The target is the bacterial thiamine biosynthesis protein ThiS: MKVRVLKLGHAAKEVEVGAGTTVEEALQASGIEQDGYSVTVNGVGANLSASTREGDVIALVPKVEGGN

The starting binder is a nanobody: QVQLQESGGGLVQPGGSLRLSCAASGSISALDYGGWYRQAPGKQREPVAISLGERTILYAEPVKGRFTISRDNAQNKVYLQMNSLKPEDTAVYYCWLFDVDYLHQSWGQGTQVTVSS

This is the structural model for those sequences.
């Protein structure tokens, strides 16, 4: 299945991943570094452990205040 | 290719207001991922107000309650209404757009906003 990884202001890539692939695994497959950026999936905050689905947009957003 | 042009920047006193506009032209599929960044001298470019998909909007904490992002899909424009401006809002403001289908991020040339007495 295909997912898209966007690091806001830096890079974007489409990656092919298997069923059950997590956000973290998809990020690793993309080669795009998180660098403390917050993670969203389709615009909604998500954990690195969340599962991905076909056509997901994983967006890395620069930290905003209170992101911890 | 998408081309972005900002307008509406300028010099304003503290407590004042400005409305920034961003006109998008070229091959645009949607305005779902778009917004505004800013860069103050000597600092990294940072997001200010970002639309992530159809219904999610994120604001940087220092601007919450003062800035409002909006868009006009019919005219391919994105706006930033800036109220209660403070000197720390002084920066070059950049329009940003991500085309999900083509995996391209586009930036405007920037518009200067200066908040000073």
């Amino acid at each position: 299945m295909k997912v898209r990884v966007l690091k806001l202001g830096h890079a974007a890539k489409e990656v092919e991943v298997g069923a059950g692939t997590t956000v973290e695994e998809a990020l690793q497959a993309s080669g795009i570094e998180q660098d403390g950026y917050s993670v969203t999936v389709n615009g909604v905050g998500a954990n690195l452990s969340a599962s991905t689905r076909e056509g997901d947009v994983i967006a890395l957003v620069p930290k905003v205040e209170g992101g911890n | 290719q998408v081309q972005l042009q900002e307008s509406g920047g300028g010099l304003v006193q503290p407590g004042g207001s400005l409305r920034l506009s961003c006109a998008a032209s070229g091959s645009i599929s949607a305005l779902d991922y778009g917004g505004w960044y800013r860069q103050a001298p000597g600092k990294q470019r940072e997001p200010v107000a970002i639309s992530l998909g159809e219904r999610t909007i994120l604001y940087a904490e220092p601007v919450k309650g003062r800035f409002t992002i909006s868009r006009d899909n019919a005219q391919n424009k994105v706006y930033l209404q800036m109220n209660s401006l403070k000197p720390e809002d002084t920066a070059v403001y950049y329009c940003w757009l991500f085309d999900v289908d083509y995996l391209h991020q586009s930036w405007g040339q920037g518009t200067q906003v200066t908040v000073s007495s």

The site comprises strands and adjoining loops of ThiS, where nonpolar L6, L8, V57 and V61 lie alongside charged R4 and the accessible backbone of G9 and G43. The nanobody meets it with all three complementarity-determining regions (CDRs) and some framework residues. Numbering is sequential along each chain, not by an antibody scheme. Each design is compared with its parent, the best design so far. All structures and binding effects are computational predictions that only experiment could confirm.

## Design 1: G53M/R55V

Neither G53 nor R55, in CDR2, contacts the target steadily. Mutating both is predicted to be tolerated, and the parent is kept. M53 reaches target N42 and G43, and V55 also meets G43, without evident benefit.

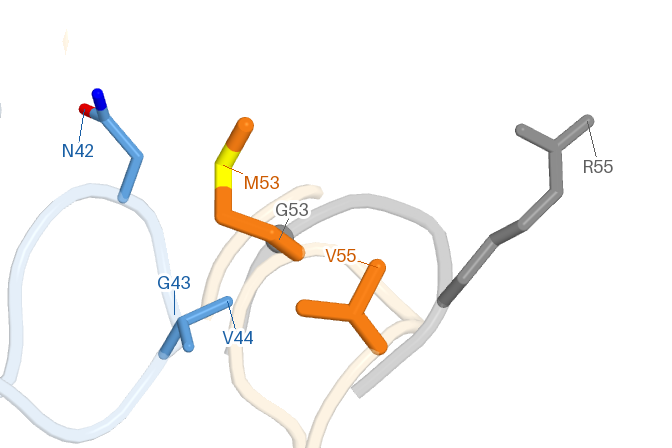
G53M/R55V near target N42, G43 and V44, with old side chains gray, new ones orange and target residues blue. Each close-up shows one of several predicted models, with close polar atoms joined by dashes; the text goes by what most predictions agree on, which may be fewer bonds.

## Design 2: R55V

Alone, R55V removes a CDR2 charge that has no steady partner. Binding is expected to be unchanged, so the parent stands. V55 stays clear of the target, although binder E61 now touches target G66.

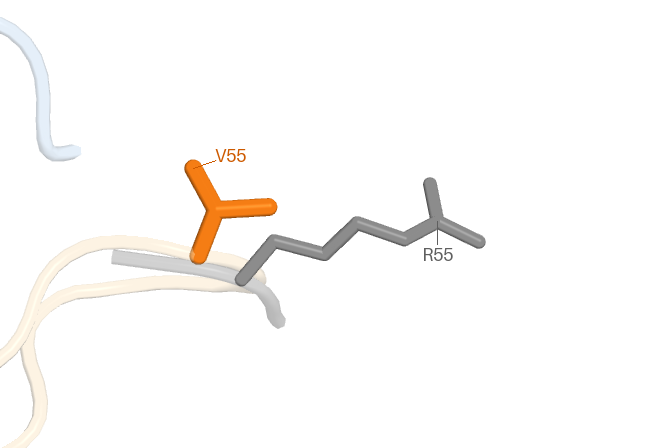
R55V, with no target residue near enough to draw.

## Design 3: Y102L

Leucine replaces Y102, a CDR3 aromatic without stable target contacts. The mutation is expected neither to help nor to hurt and is not adopted. L102 is equally unengaged, which may explain the indifference.

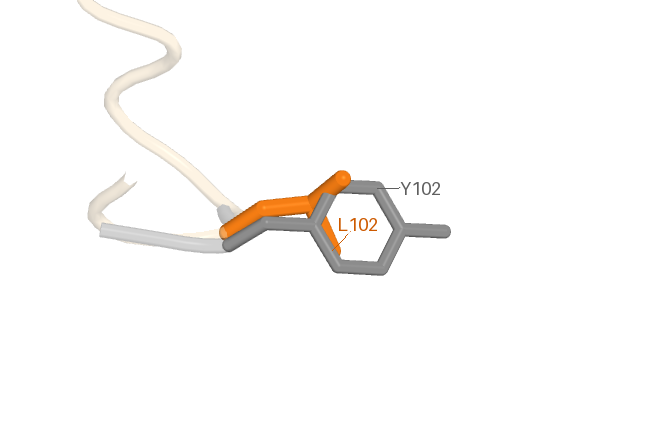
Y102L, with no target residue within drawing range.

## Design 4: Y33N/Q105N

In CDR1, Y33 rests against target V57; in CDR3, Q105 touches target L6 and hydrogen-bonds to the backbone of K7, G9 and A11. Asparagine at both positions is predicted to be damaging and is rejected. No reliable binding pose emerges. The shorter side chains may fail to reach their partners, but their effects cannot be separated here.

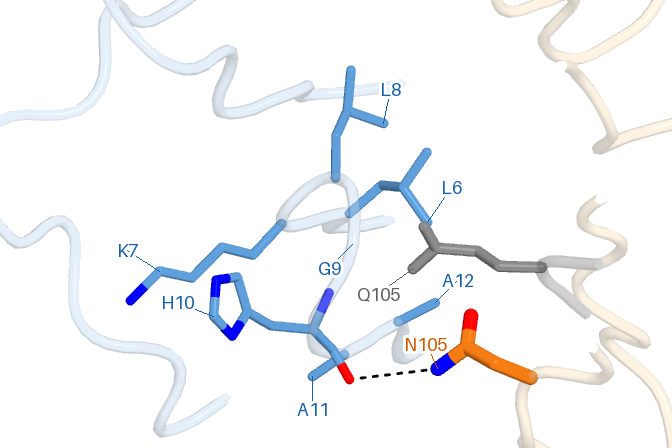
Q105N beside the target segment from L6 to A12.

## Design 5: Y59F

Y59F removes the hydroxyl from a CDR2 residue that only grazes target V64. The change is predicted to be tolerated, leaving the parent in place. F59 keeps that marginal contact, suggesting a dispensable hydroxyl, while binder Q105 loses its packing against target L6.

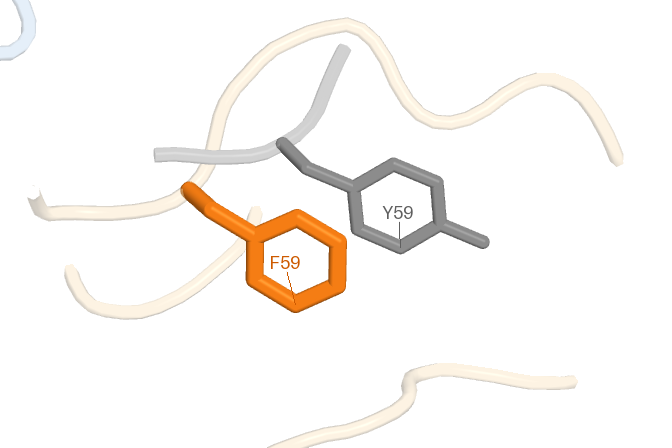
Y59F, with no target residue close enough to show.

## Design 6: L52M

Methionine replaces L52 of CDR2, which lies against target L8 and V61. No change in binding is expected, and leucine stays. M52 reaches the same partners, so a flexible nonpolar chain of similar size appears an adequate substitute.

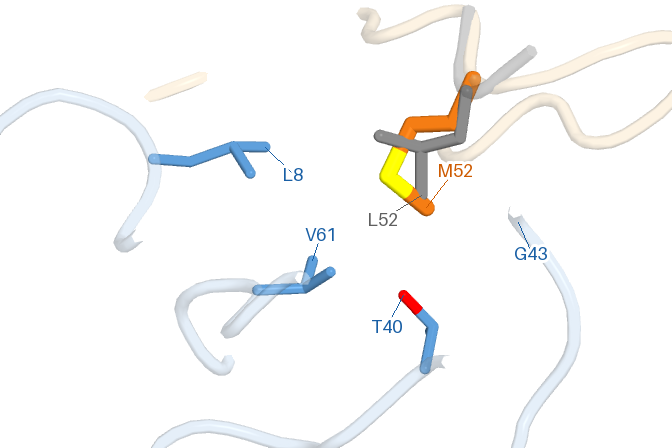
L52M among target L8, T40, G43 and V61.

## Design 7: Y33L

Y33L exchanges the CDR1 ring that touches target V57 for an aliphatic chain. This is expected to hurt, and tyrosine is retained. The complex cannot be modelled with confidence. Hydrophobicity alone seems insufficient; the position may need tyrosine's reach, flat ring or hydroxyl.

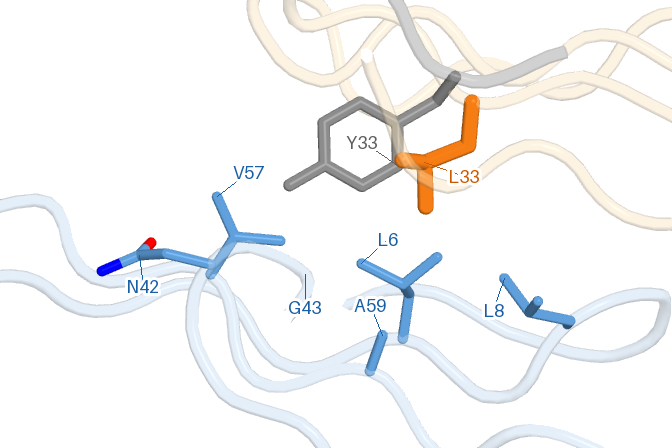
Y33L with nearby target residues, including L6, G43 and V57.

## Design 8: Y59S

Serine removes the whole ring of CDR2 residue Y59, which brushes target V64. The mutation is predicted to be tolerated but is not carried forward. S59 remains on the fringe of V64, implying that the ring contributes little to the interface.

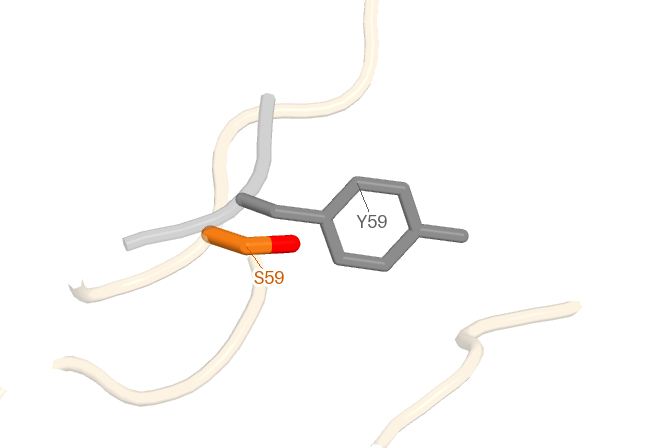
Y59S, with no target residue in drawing range.

## Design 9: G34V/L103V

G34 in CDR1 has no steady target contact, whereas L103 in CDR3 lies against target R4, K13 and E14. Valine at both positions is predicted to be strongly advantageous, and this design becomes the parent. V103 keeps R4 and K13 but trades E14 for A12. V34 finds no partner, yet neighboring Y33 gains a hydrogen bond to the backbone of target G43. V34 may stiffen CDR1, or compact V103 may fit the target strand better; neither mutation can be credited alone.

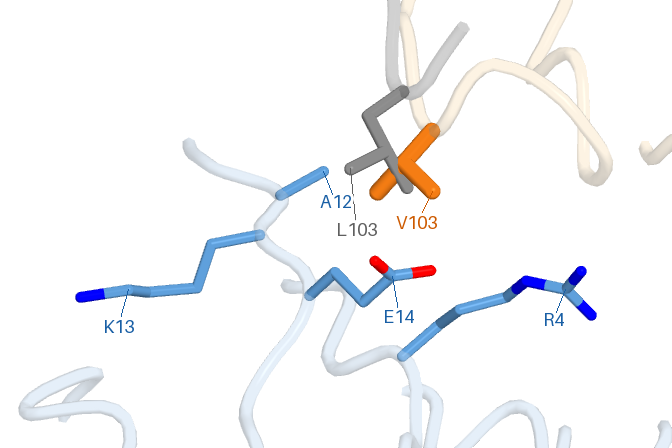
L103V against target R4, A12, K13 and E14.

## Design 10: I50W/R55L

Both positions lie in CDR2: I50 contacts target L8, and in the new parent R55 hydrogen-bonds to the backbone of target N42 and touches V44. The pair is expected to hurt severely and is discarded. W50 meets L8 and P62, while binder P47 loses P62, and L55 only skims G43 and V44. Crowding by tryptophan, loss of arginine's hydrogen bond, or both could be responsible.

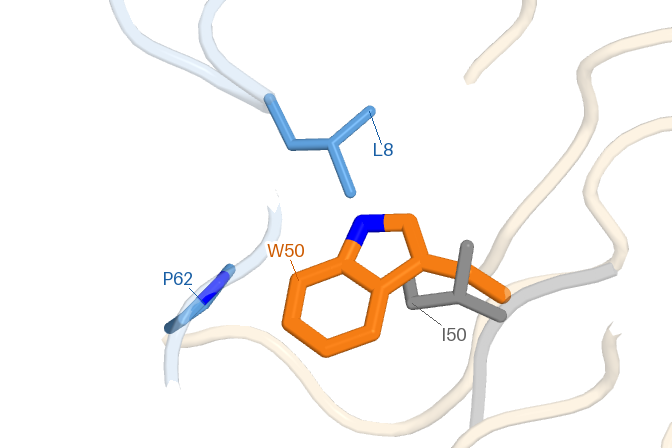
I50W next to target L8 and P62.

## Design 11: A30S

A30S adds a hydroxyl at a CDR1 position lacking steady target contact. Its predicted effect is neutral, and the parent remains. S30 is also unengaged. Elsewhere, contacts shift as in design 10, including the loss between binder P47 and target P62, so those shifts probably do not explain that design's penalty.

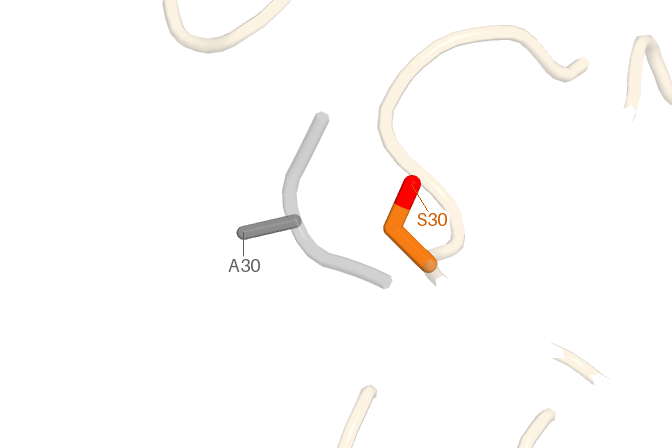
A30S, with the parent superimposed on the new pose and no target residue near enough to draw.

## Design 12: Q105N

Q105N shortens by one methylene the CDR3 side chain that touches target L6 and hydrogen-bonds to the G9 backbone. It is predicted to be highly damaging, so glutamine stays. N105 loses the bond and merely grazes L6, A11 and A12, suggesting that the amide needs glutamine's reach. A new bond from binder Y37 to target G9 does not compensate.

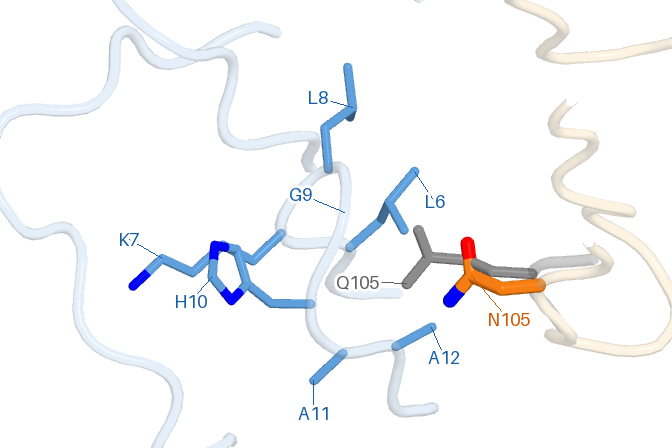
Q105N with the target stretch that includes L6, G9, A11 and A12.

## Design 13: F98W/V103K

Within CDR3, F98 sits against target L6 and A12, and V103 against R4, A12 and K13. Enlarging both is expected to hurt greatly, and neither mutation is kept. No dependable pose is obtained. Tryptophan might overfill its space, and lysine might be repelled by R4 and K13, but the cause is unresolved.

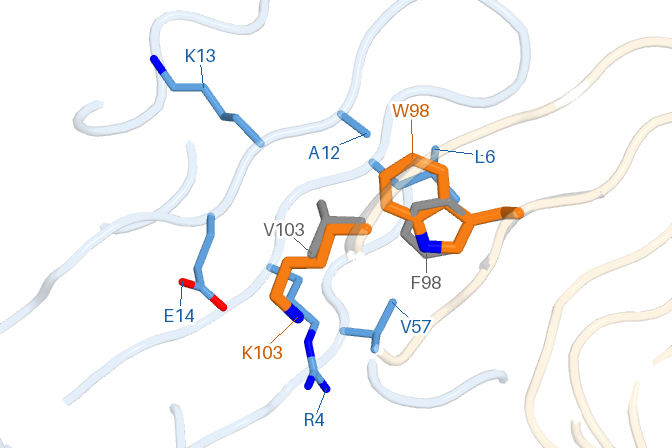
F98W/V103K laid onto the parent's pose, near target R4, L6, A12 and K13.

## Design 14: V103F

Phenylalanine replaces the CDR3 valine facing target R4, A12 and K13. The substitution is predicted to be very damaging and is dropped. F103 keeps these partners and adds E14, but binder Y33, W96 and V100 lose their packing against target V57, L6 and R4, respectively. The ring plausibly props the surfaces apart.

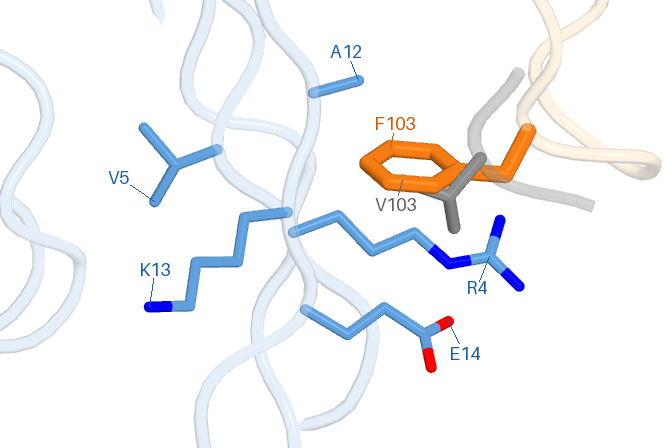
V103F beside target R4, V5, A12, K13 and E14.

## Design 15: L52F

L52F puts a ring at the CDR2 position now touching target G43 and V61. This is expected to hurt, and the parent is retained. F52 keeps both partners and adds target T40, so the contacts do not explain the decline. Since methionine was tolerated earlier, rigid bulk may be the difficulty.

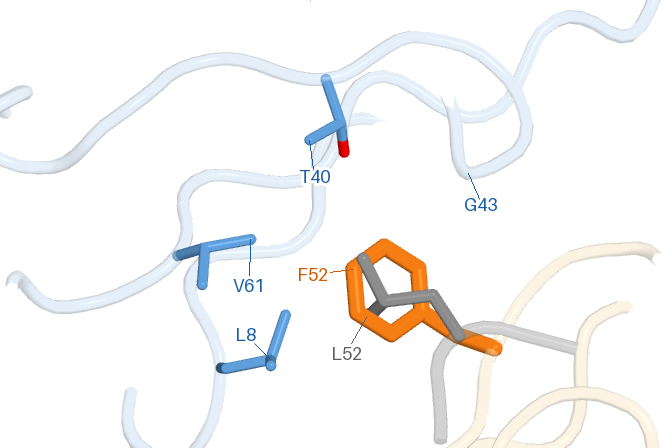
L52F among target L8, T40, G43 and V61.

## Design 16: Q105T

Threonine replaces Q105, the CDR3 link to target L6 and the G9 backbone. The mutation is predicted to be damaging and is set aside. T105 makes only glancing contact with L6 and A12, and binder Y33 loses target L6 and G43, although binder Y37 gains G9. Like asparagine, threonine is probably too short.

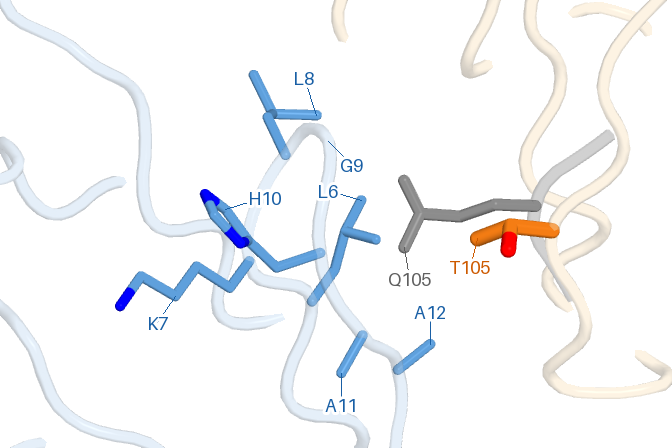
Q105T beside target residues L6 through A12.

## Design 17: Y102L

Y102L recurs in the G34V/L103V parent, where this CDR3 tyrosine still lacks a steady partner. Here it is predicted to be advantageous and is adopted. L102 makes no stable contact, but binder D101 forms a salt bridge with target R4, and framework Y37 hydrogen-bonds to the backbone of target G9; binder L58 loses target V64. Given the neutral outcome in design 3, the benefit is probably indirect, perhaps a CDR3 adjustment that depends on the mutated parent.

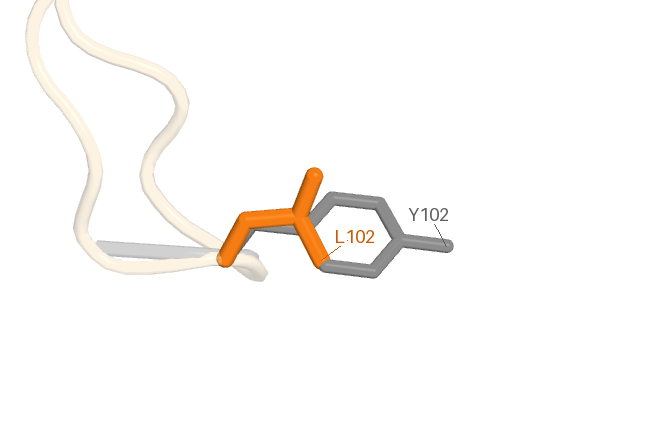
Y102L, with no target residue close enough to appear.

## The resulting interface

The best design overall, G34V/Y102L/L103V, has the sequence: QVQLQESGGGLVQPGGSLRLSCAASGSISALDYVGWYRQAPGKQREPVAISLGERTILYAEPVKGRFTISRDNAQNKVYLQMNSLKPEDTAVYYCWLFDVDLVHQSWGQGTQVTVSS

It is predicted to bind far better than the starting nanobody, with moderate confidence in the modelled interface.

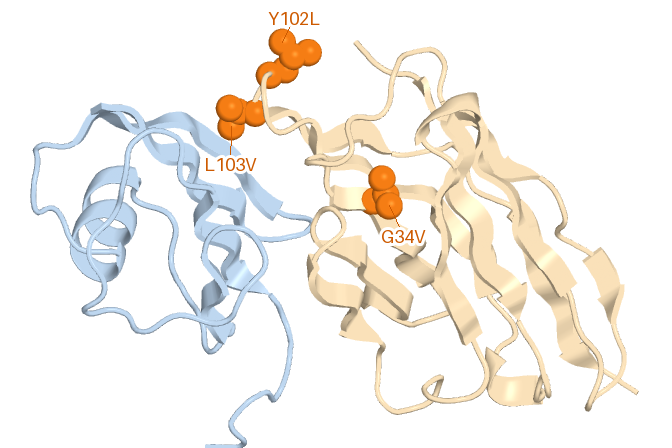
The final complex, with ThiS pale blue, the nanobody pale orange and the G34V/Y102L/L103V side chains as orange spheres.

The predictions favor a binder that covers the nonpolar face of ThiS and hydrogen-bonds to the surrounding backbone. Binder W96 and F98 cover target L6, I50 and W96 meet L8, and L52 and L58 meet V61. Tyrosine is preferred at binder position 33, where it combines packing with a bond to target G43, and glutamine at 105, where it reaches the backbone of target G9 and A11. Binder R55 and T56 bond to the target's N42–G43 loop, while acidic D101 pairs with target R4.

The models also favor valines at binder positions 34 and 103 together, leucine at 102 in their presence, and a medium-sized, nonaromatic hydrophobic chain at 52. They disfavor shortening Y33 or Q105, placing phenylalanine at 52 or 103, and the combinations I50W/R55L and F98W/V103K. On this surface, a larger side chain can touch more of the target and still weaken predicted binding.